# Editing a nanobody against aminodeoxychorismate/anthranilate synthase component II

The target was aminodeoxychorismate/anthranilate synthase component II from a Saprospiraceae bacterium, possibly a single domain of the full protein.

Target sequence: MHSGVQKVLLVDNEDSFTYNLVQLLEELGTEVFLVPGRWEHMEDQFIATGIVFSPGPGIPSDFPMMKHLLQTATEVPILGICLGMQAIAEYCGAQLFKQQHVQHGQLKKVHKLATATRLLSSLPDEFEVGLYHSWAVFPELPTAVLEPTCWSEDGVLMGIRMNDRPVEGLQFHPESFLTKVGSQIMSNWLASLQHSSK

The binder was a 122-residue nanobody (VHH), numbered here sequentially rather than by an antibody scheme.

Starting sequence: QVQLQESGGGLVQAGGSLRLSCAASGTIVGIDFFGWYRQAPGKERELVAGIGSNEDAGYADSVKGRFTISRDNAKNTVYLQMNSLKPEDTAVYYCAVFVISPNSPKSLYAYWGQGTQVTVSS

Folding the sequences together gives this model.
């Protein structure tokens, strides 16, 4: 066990695989606390070293807790997964669209971009991921605020980061068994939380 | 470098149809995503439709069911079939493509066409 157990607040957006994400985080040595995504507010008393937005059905506005935390937890690192990435993108002014072909259980190749952060460090330039989404983020981003970090072989934006906050999103599922690099990605994110001065 | 040329715009009566084309010239290496955008006078540019290299397509709610995006990879051309046109569809329509650089570290580049005017009269 590493010294210092990291505390992660997980926004539960009613995804059928949320428990897999909890299990992955706990296997990496974190203490996970859940808050329902449908809540509009939460008490200021919780202390977490990082926040994760889970996948979920529907659209970000169905789960107002994510916007609440984006507005109020301005110094806390946030990682958004699938729906969670879409919430971060929308918060920053990017547009979503509904794909005609629903991505369910599909294995896809993803390319890292030069703007990739420590989240994707040590991963090869190309890696395979699991996709479970019907919504995507259009690749035209508000570049003053957001940058792309990775891109799928099918031309779909797979990762973003905010320029001025420790906030990142992934469209794919690191908790999926199809995403063999998922444990490494989550480990990289947890390691980045140890840089609290930023 | 990629250059995009839109064509097929014009004046049409409400309820009519137009087909826009966007021909890409130059070398497109790797993964690409084409998008159609539009900008009406005094408004911000907005997304209309997008299509990836696997021909999976997505649409803005305002055009869903009326517009169809398609691509011909052999010709590096993307199309926007616009049916049931409304005066609200009047805008300059822009084609864009998003591609990854061939070199490491990879970068995402966007290339934009100069636009084609669509005017829908009532």
């Amino acid at each position: 066990m590493h010294s210092g157990v990291q505390k992660v607040l997980l926004v539960d957006n009613e995804d059928s695989f949320t428990y897999n994400l909890v299990q992955l985080l706990e296997e990496l040595g974190t203490e996970v606390f859940l808050v329902p995504g449908r809540w509009e507010h939460m008490e200021d008393q919780f202390i977490a070293t990082g926040i994760v937005f889970s996948p979920g059905p529907g659209i970000p506005s169905d789960f107002p807790m994510m916007k609440h935390l984006l507005q109020t937890a301005t110094e806390v690192p946030i990682l958004g997964i699938c729906l969670g990435m879409q919430a971060i993108a929308e918060y920053c002014g990017a547009q979503l669209f509904k794909q005609q072909h629903v991505q369910h259980g599909q294995l896809k190749k993803v390319h890292k971009l030069a703007t990739a952060t420590r989240l994707l460090s040590s991963l090869p330039d190309e890696f395979e991921v699991g996709l479970y989404h019907s919504w995507a983020v259009f690749p035209e981003l508000p570049t003053a605020v957001l940058e792309p970090t990775c891109w799928s072989e099918d031309g779909v934006l797979m990762g973003i980061r905010m320029n001025d906050r420790p906030v990142e999103g992934l469209q794919f599922h690191p908790e999926s068994f199809l995403t063999k690099v998922g444990s490494q990605i989550m480990s990289n994110w947890l390691a980045s939380l140890q840089h609290s001065s930023k | 470098q990629v250059q995009l040329q839109e064509s097929g715009g014009g004046l049409v009566q409400a309820g009519g149809s137009l087909r826009l084309s966007c021909a890409a010239s130059g070398t497109i290496v790797g993964i690409d995503f084409f998008g159609w955008y539009r900008q009406a006078p005094g408004k911000e540019r907005e997304l209309v439709a997008g299509i990836g290299s696997n021909e999976d397509a997505g649409y803005a709610d305002s055009v869903k069911g009326r517009f169809t995006i398609s691509r011909d990879n052999a010709k590096n051309t993307v199309y926007l079939q616009m049916n049931s046109l409304k005066p609200e569809d009047t805008a300059v329509y822009y084609c864009a493509v998003f591609v990854i650089s061939p070199n490491s570290p990879k970068s995402l580049y966007a290339y934009w066409g100069q636009g084609t005017q669509v005017t829908v009269s009532s």

The site on the target combined strand residues, including Phe97, His111, Pro148 and Trp151, with loops around Gln99–His101, Leu113–Ala114, Phe138–Glu140 and Glu153–Val156. However plausible they look, all structures and binding effects here were computed, not measured. Each candidate was made from, and compared with, the best design so far, called the parent sequence.

## 1. G58R

The interaction between the target and the G58R variant was predicted to suffer badly. Gly58, in the binder's CDR2, had only grazed target Phe97 and Lys98, and with arginine there the complex could not be modelled reliably. A long, positive side chain may have lacked room, or been repelled by the lysine. Glycine stayed.

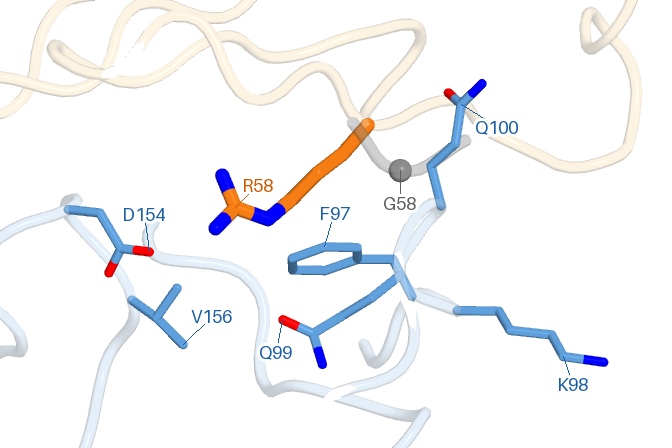
G58R, with the old residue in gray, the new in orange, and target residues including Phe97 and Lys98 in blue. Only one of the repeated predictions is pictured each time, with dashes for its possible hydrogen bonds; the description keeps to bonds found in a majority of the models.

## 2. F33Y

F33Y gave a binder expected to be on par with the parent sequence. Phe33 in CDR1 had rested against target Phe97, Phe138, Pro139, Trp151 and Gly155. Tyrosine kept Phe138, Pro139 and Trp151, while binder Leu47 picked up Phe97 and some CDR2 hydrogen bonds disappeared. The added hydroxyl found no partner, and the edit was not kept.

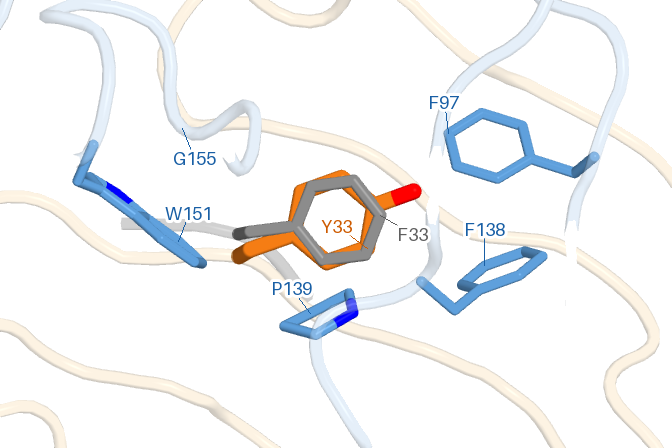
F33Y beside target Phe97, Phe138, Pro139 and Trp151.

## 3. L108V

In the L108V mutant, predicted target binding was diminished. Leu108 in CDR3 had lain against target Pro148 and Trp151, and the variant had no dependable pose. Valine is also hydrophobic but is shorter, so it probably could not reach that surface as well. Leucine was retained.

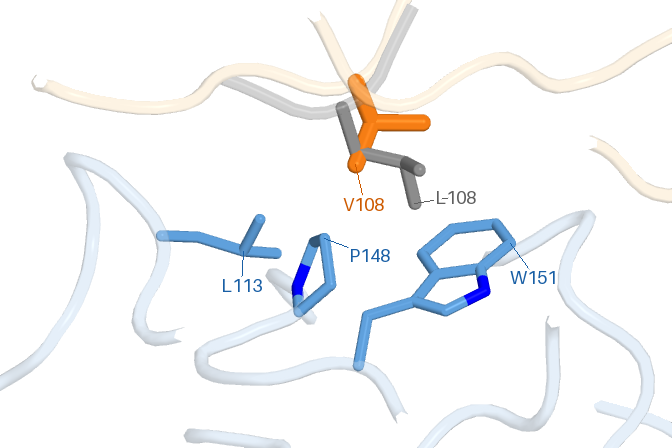
L108V with target Leu113, Pro148 and Trp151.

## 4. G52A

With G52A included, the binder was expected to outbind the parent sequence by a wide margin. Gly52 in CDR2 had just brushed target Asp154, and alanine extended that light contact to Gly155 and Val156, while binder Ile31 lost touch with target Ser152. Such small changes hardly explain the size of the gain, though the methyl may have filled a gap or steadied the backbone. This candidate became the parent sequence.

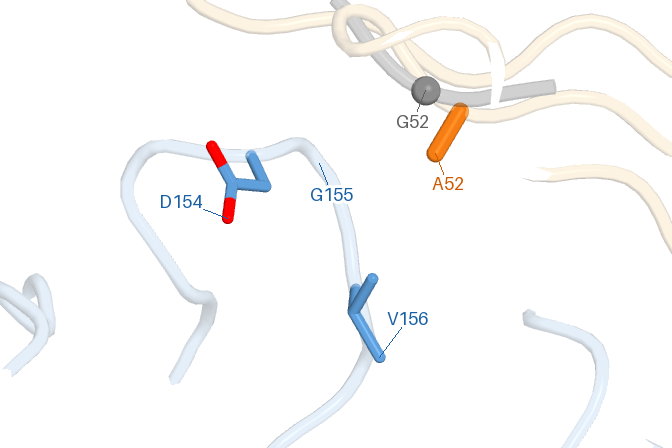
G52A next to target Asp154, Gly155 and Val156.

## 5. K106N

With K106N, predicted binding went sharply downward. Lys106 in CDR3 had leaned on target His111 and made a backbone-to-backbone hydrogen bond with Ala114. Asparagine could in principle keep that bond, so the loss may reflect its shorter reach, missing charge or different backbone preferences. No trustworthy model emerged to tell these apart, and lysine stayed.

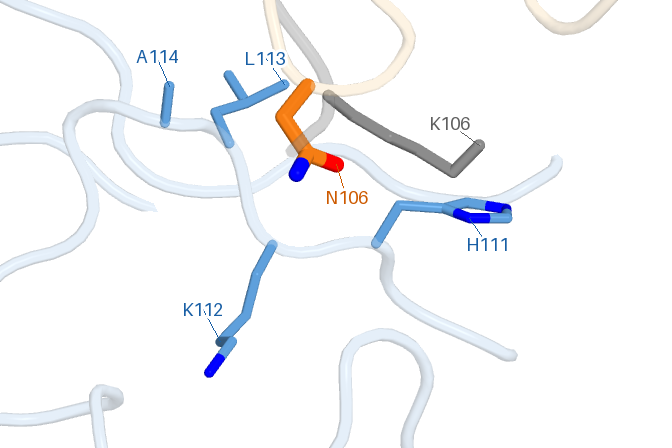
K106N alongside the target stretch from His111 to Ala114.

## 6. F98Y

The modelled interaction with the target benefited from F98Y. Phe98 in CDR3 had sat against target Pro139, Glu140 and Trp151. Tyrosine preserved all of that and added a hydrogen bond to Glu140. A ring with a polar tip plausibly suits a spot where a hydrophobic surface meets a carboxylate. The edit joined G52A in the parent sequence.

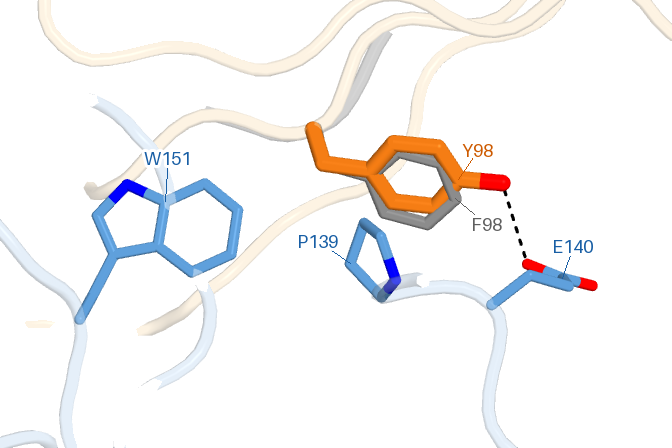
F98Y against target Pro139, Glu140 and Trp151.

## 7. S107T

The S107T candidate was predicted to bind about as tightly as the parent sequence. Serine and threonine at this CDR3 position both only skimmed target Leu113 and Ala114. The extra methyl apparently had little to engage, and serine remained.

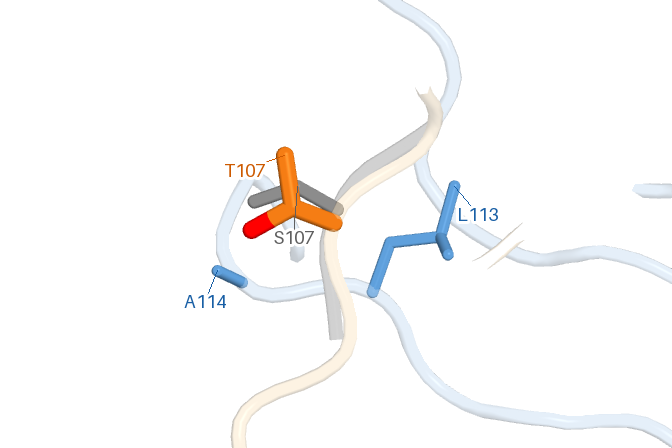
S107T near target Leu113 and Ala114.

## 8. D56F

For the D56F mutant, computed target binding was weakened. Asp56 in CDR2 had contacted target Gln99 and His101 and hydrogen-bonded to the backbone of Gln100 and His101. Phenylalanine, whose side chain cannot make those bonds, lay against Phe97, Gln99 and Ala136 instead, and binder Tyr98 lost its bond to target Glu140. The new packing seemingly did not repay the lost polar contacts, so the edit was dropped.

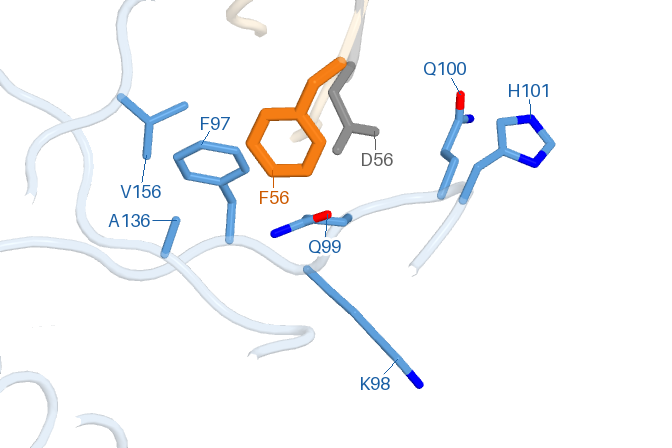
D56F among target residues including Phe97, Gln99, Gln100, His101 and Ala136.

## 9. Y98N

Carrying Y98N, the binder was expected to fall far short of the parent sequence. Tyr98 had covered target Pro139, Glu140 and Trp151 while hydrogen-bonding to Glu140, and asparagine yielded no credible pose. It can donate a hydrogen bond but lacks the ring's reach and flat face, which suggests that the packing was essential. Tyrosine was kept.

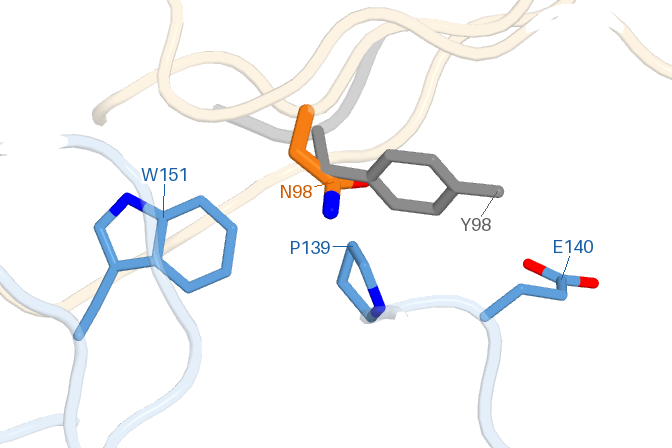
Y98N, overlaid on the earlier design's pose, with target Pro139, Glu140 and Trp151.

## 10. I31T

I31T moved predicted binding in neither direction. Ile31 in CDR1 had touched target His111 and Glu153, with a backbone hydrogen bond to Trp151. Threonine gave up His111 and kept the rest, implying that isoleucine's hydrophobic bulk contributed little. The parent sequence was unchanged.

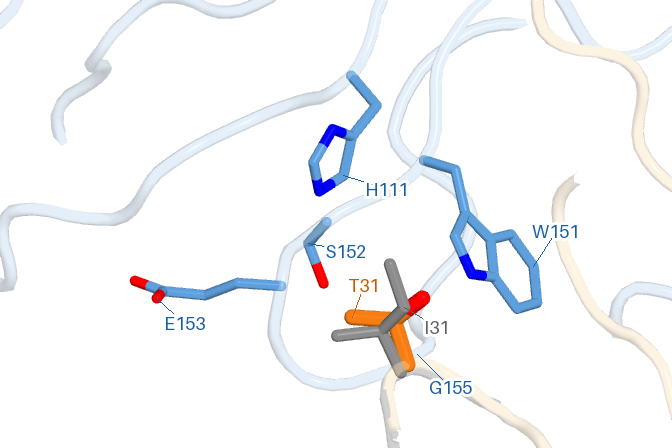
I31T with target residues including His111, Trp151 and Glu153.

## 11. I31G

The interaction between the target and the I31G variant was predicted to improve. Glycine shed isoleucine's packing against target His111 and Glu153, but kept the bond to Trp151 and formed a backbone-to-backbone hydrogen bond with Glu153. Removing the branched side chain, something threonine had not done, may have let the main chain settle against the target.

Elsewhere, binder Ser53 traded a hydrogen bond to the backbone of target Asp154 for packing against that residue. Binder Tyr98 lost its bond to target Glu140, so that bond was not a fixed feature. I31G was carried forward with G52A + F98Y.

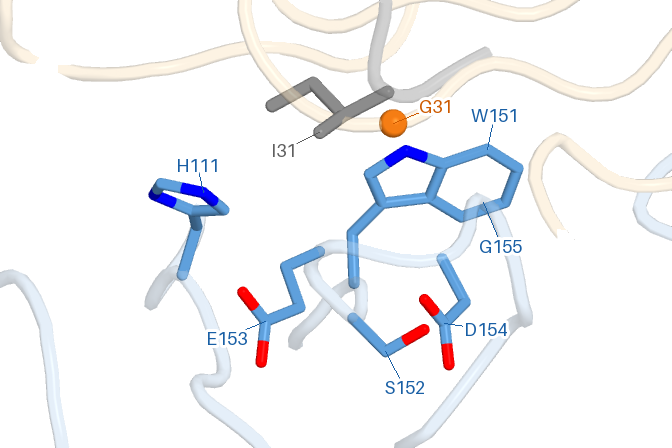
I31G beside target His111 and the Trp151–Gly155 segment.

## 12. D56L

D56L left the binder looser, by prediction, than the parent sequence. In this parent, Asp56 simply rested against target Gln99. Leucine kept that contact and reached Gln103, and binder Asn54 gained a hydrogen bond to target Asp154. These contacts do not explain the decline, though, as with phenylalanine, a hydrophobic group may have been ill suited to this polar loop. Aspartate stayed.

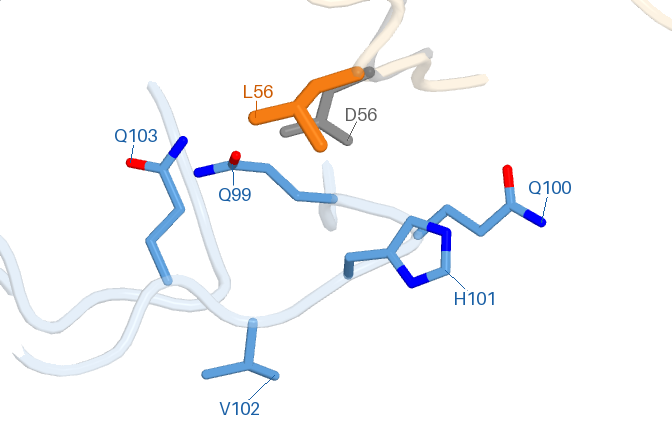
D56L along the target loop from Gln99 to Gln103.

## 13. D56Q

In the D56Q mutant, modelled target binding was preserved. Where aspartate had touched only target Gln99, glutamine also met His101 and hydrogen-bonded to the backbone of Gln100 and His101. The extra bonds brought no net gain, but the result suggested that polarity mattered more here than negative charge. The edit was not adopted.

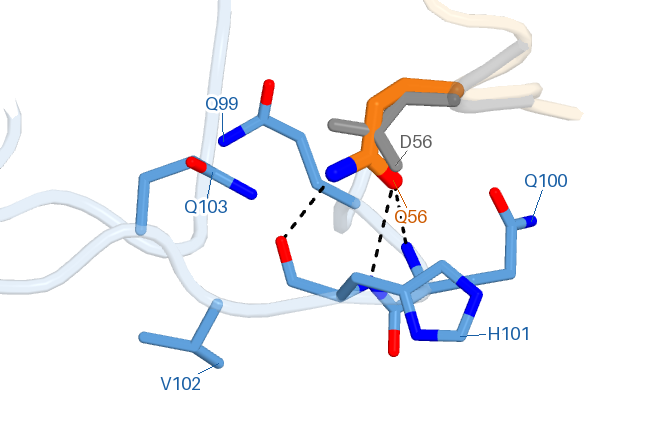
D56Q with target residues including Gln99, Gln100 and His101.

## 14. F33T

With F33T in place, the binder was expected to track the parent sequence closely. Threonine kept phenylalanine's contacts with target Phe138 and Pro139, lost Phe97 and Trp151, and hydrogen-bonded to the backbone of Gly155. Binder Tyr37 and Tyr98 now reached target Phe138 and binder Leu47 reached Phe97, although binder Asp56 left Gln99. The neighbours may thus have made up for the missing ring. Phenylalanine remained.

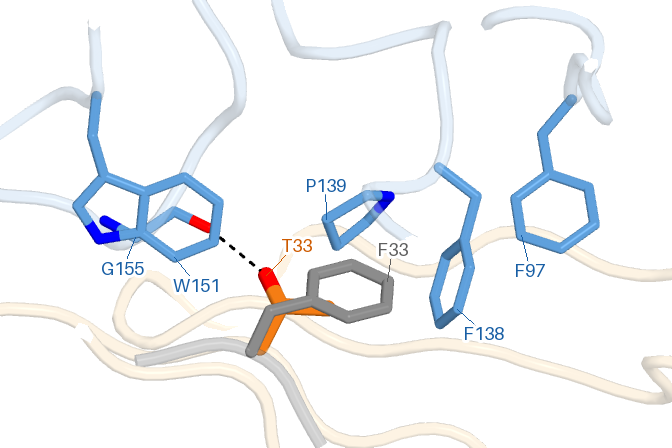
F33T amid target Phe97, Phe138, Pro139, Trp151 and Gly155.

## 15. Y98H

Y98H produced no clear shift in computed binding. Histidine matched tyrosine's packing on target Pro139, Glu140 and Trp151 and hydrogen-bonded to Glu140, which binder Trp112 now also touched. Set beside phenylalanine and asparagine, this pointed to a need for an aromatic ring, preferably one with a polar group. Tyrosine stayed.

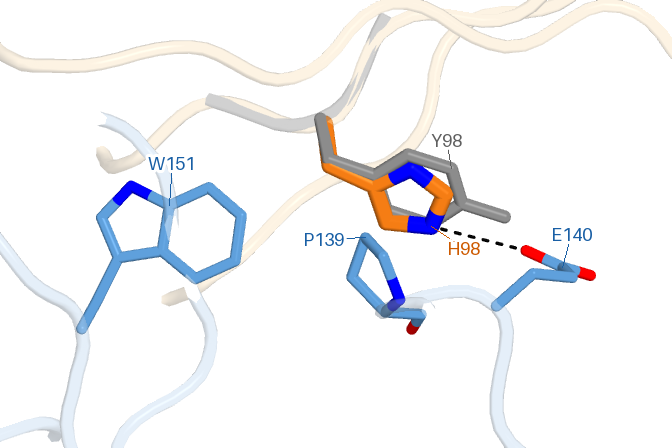
Y98H facing target Pro139, Glu140 and Trp151.

## 16. N54G

The predicted interaction with the target was essentially unaffected by N54G. Asn54 in CDR2 had lain against target Asp154, whereas glycine bonded to it backbone to backbone. Binder Ser53 likewise exchanged packing on Asp154 for a hydrogen bond to its backbone. The trade appeared to be even, and the edit was not kept.

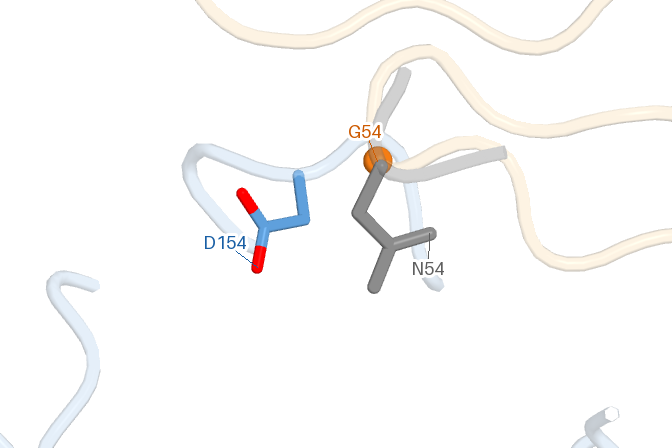
N54G next to target Asp154.

## 17. N54S

The N54S candidate was computed to be level with the parent sequence. Serine rested against target Asp154 as asparagine had, further suggesting that the amide was dispensable. The parent sequence again stood.

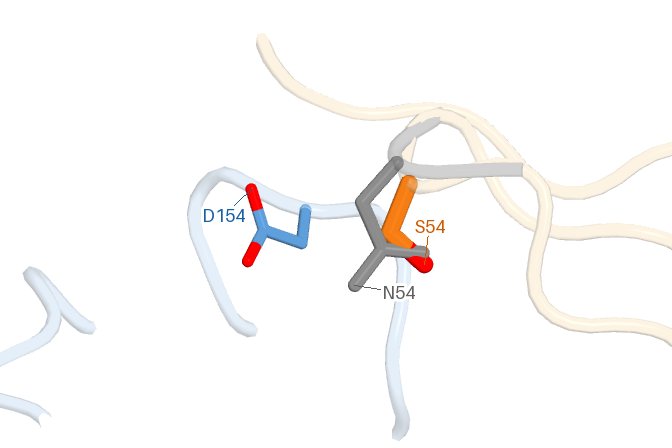
N54S beside target Asp154.

## The final design

The best design overall carried I31G + G52A + F98Y. It was predicted to bind far better than the starting nanobody, with a confidently modelled interface.

Final sequence: QVQLQESGGGLVQAGGSLRLSCAASGTIVGGDFFGWYRQAPGKERELVAGIASNEDAGYADSVKGRFTISRDNAKNTVYLQMNSLKPEDTAVYYCAVYVISPNSPKSLYAYWGQGTQVTVSS

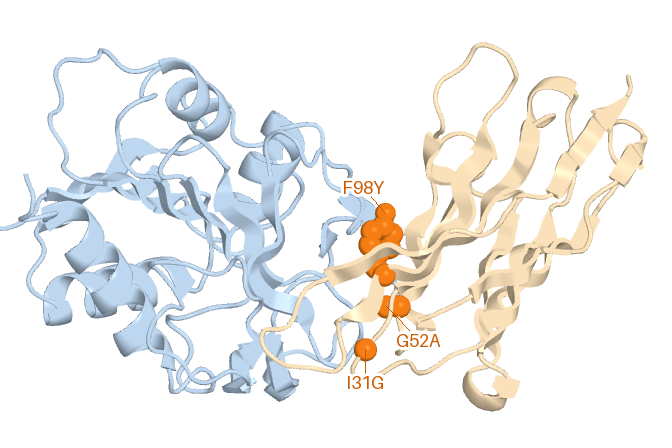
The final complex, with the target in pale blue, the binder in pale orange and the side chains that differ from the start as orange spheres.

## What this target wants from a binder

The predictions favored CDR3 packing around target Trp151. Binder position 98 did best with a polar aromatic, tyrosine or histidine, spanning Pro139, Glu140 and Trp151. Leucine was preferred at 108, against target Pro148 and Trp151, and lysine at 106, whose backbone paired with target Ala114. Binder Ile100 on target His111 and Trp151, Ser104 on Asp125, and framework Tyr37 and Leu47 on Glu140 and Phe138 respectively also contributed contacts, but were never varied.

Along the target's Trp151–Val156 segment, the models favored small binder residues: glycine at 31 for backbone pairing, and alanine at 52, which gave the largest single gain. Binder position 56 suited a polar side chain, aspartate or glutamine, while 33, 54 and 107 tolerated the substitutions tried. The changes to avoid, on these predictions, were arginine in place of Gly58, hydrophobic side chains at 56, asparagine at 98 or 106, and valine at 108.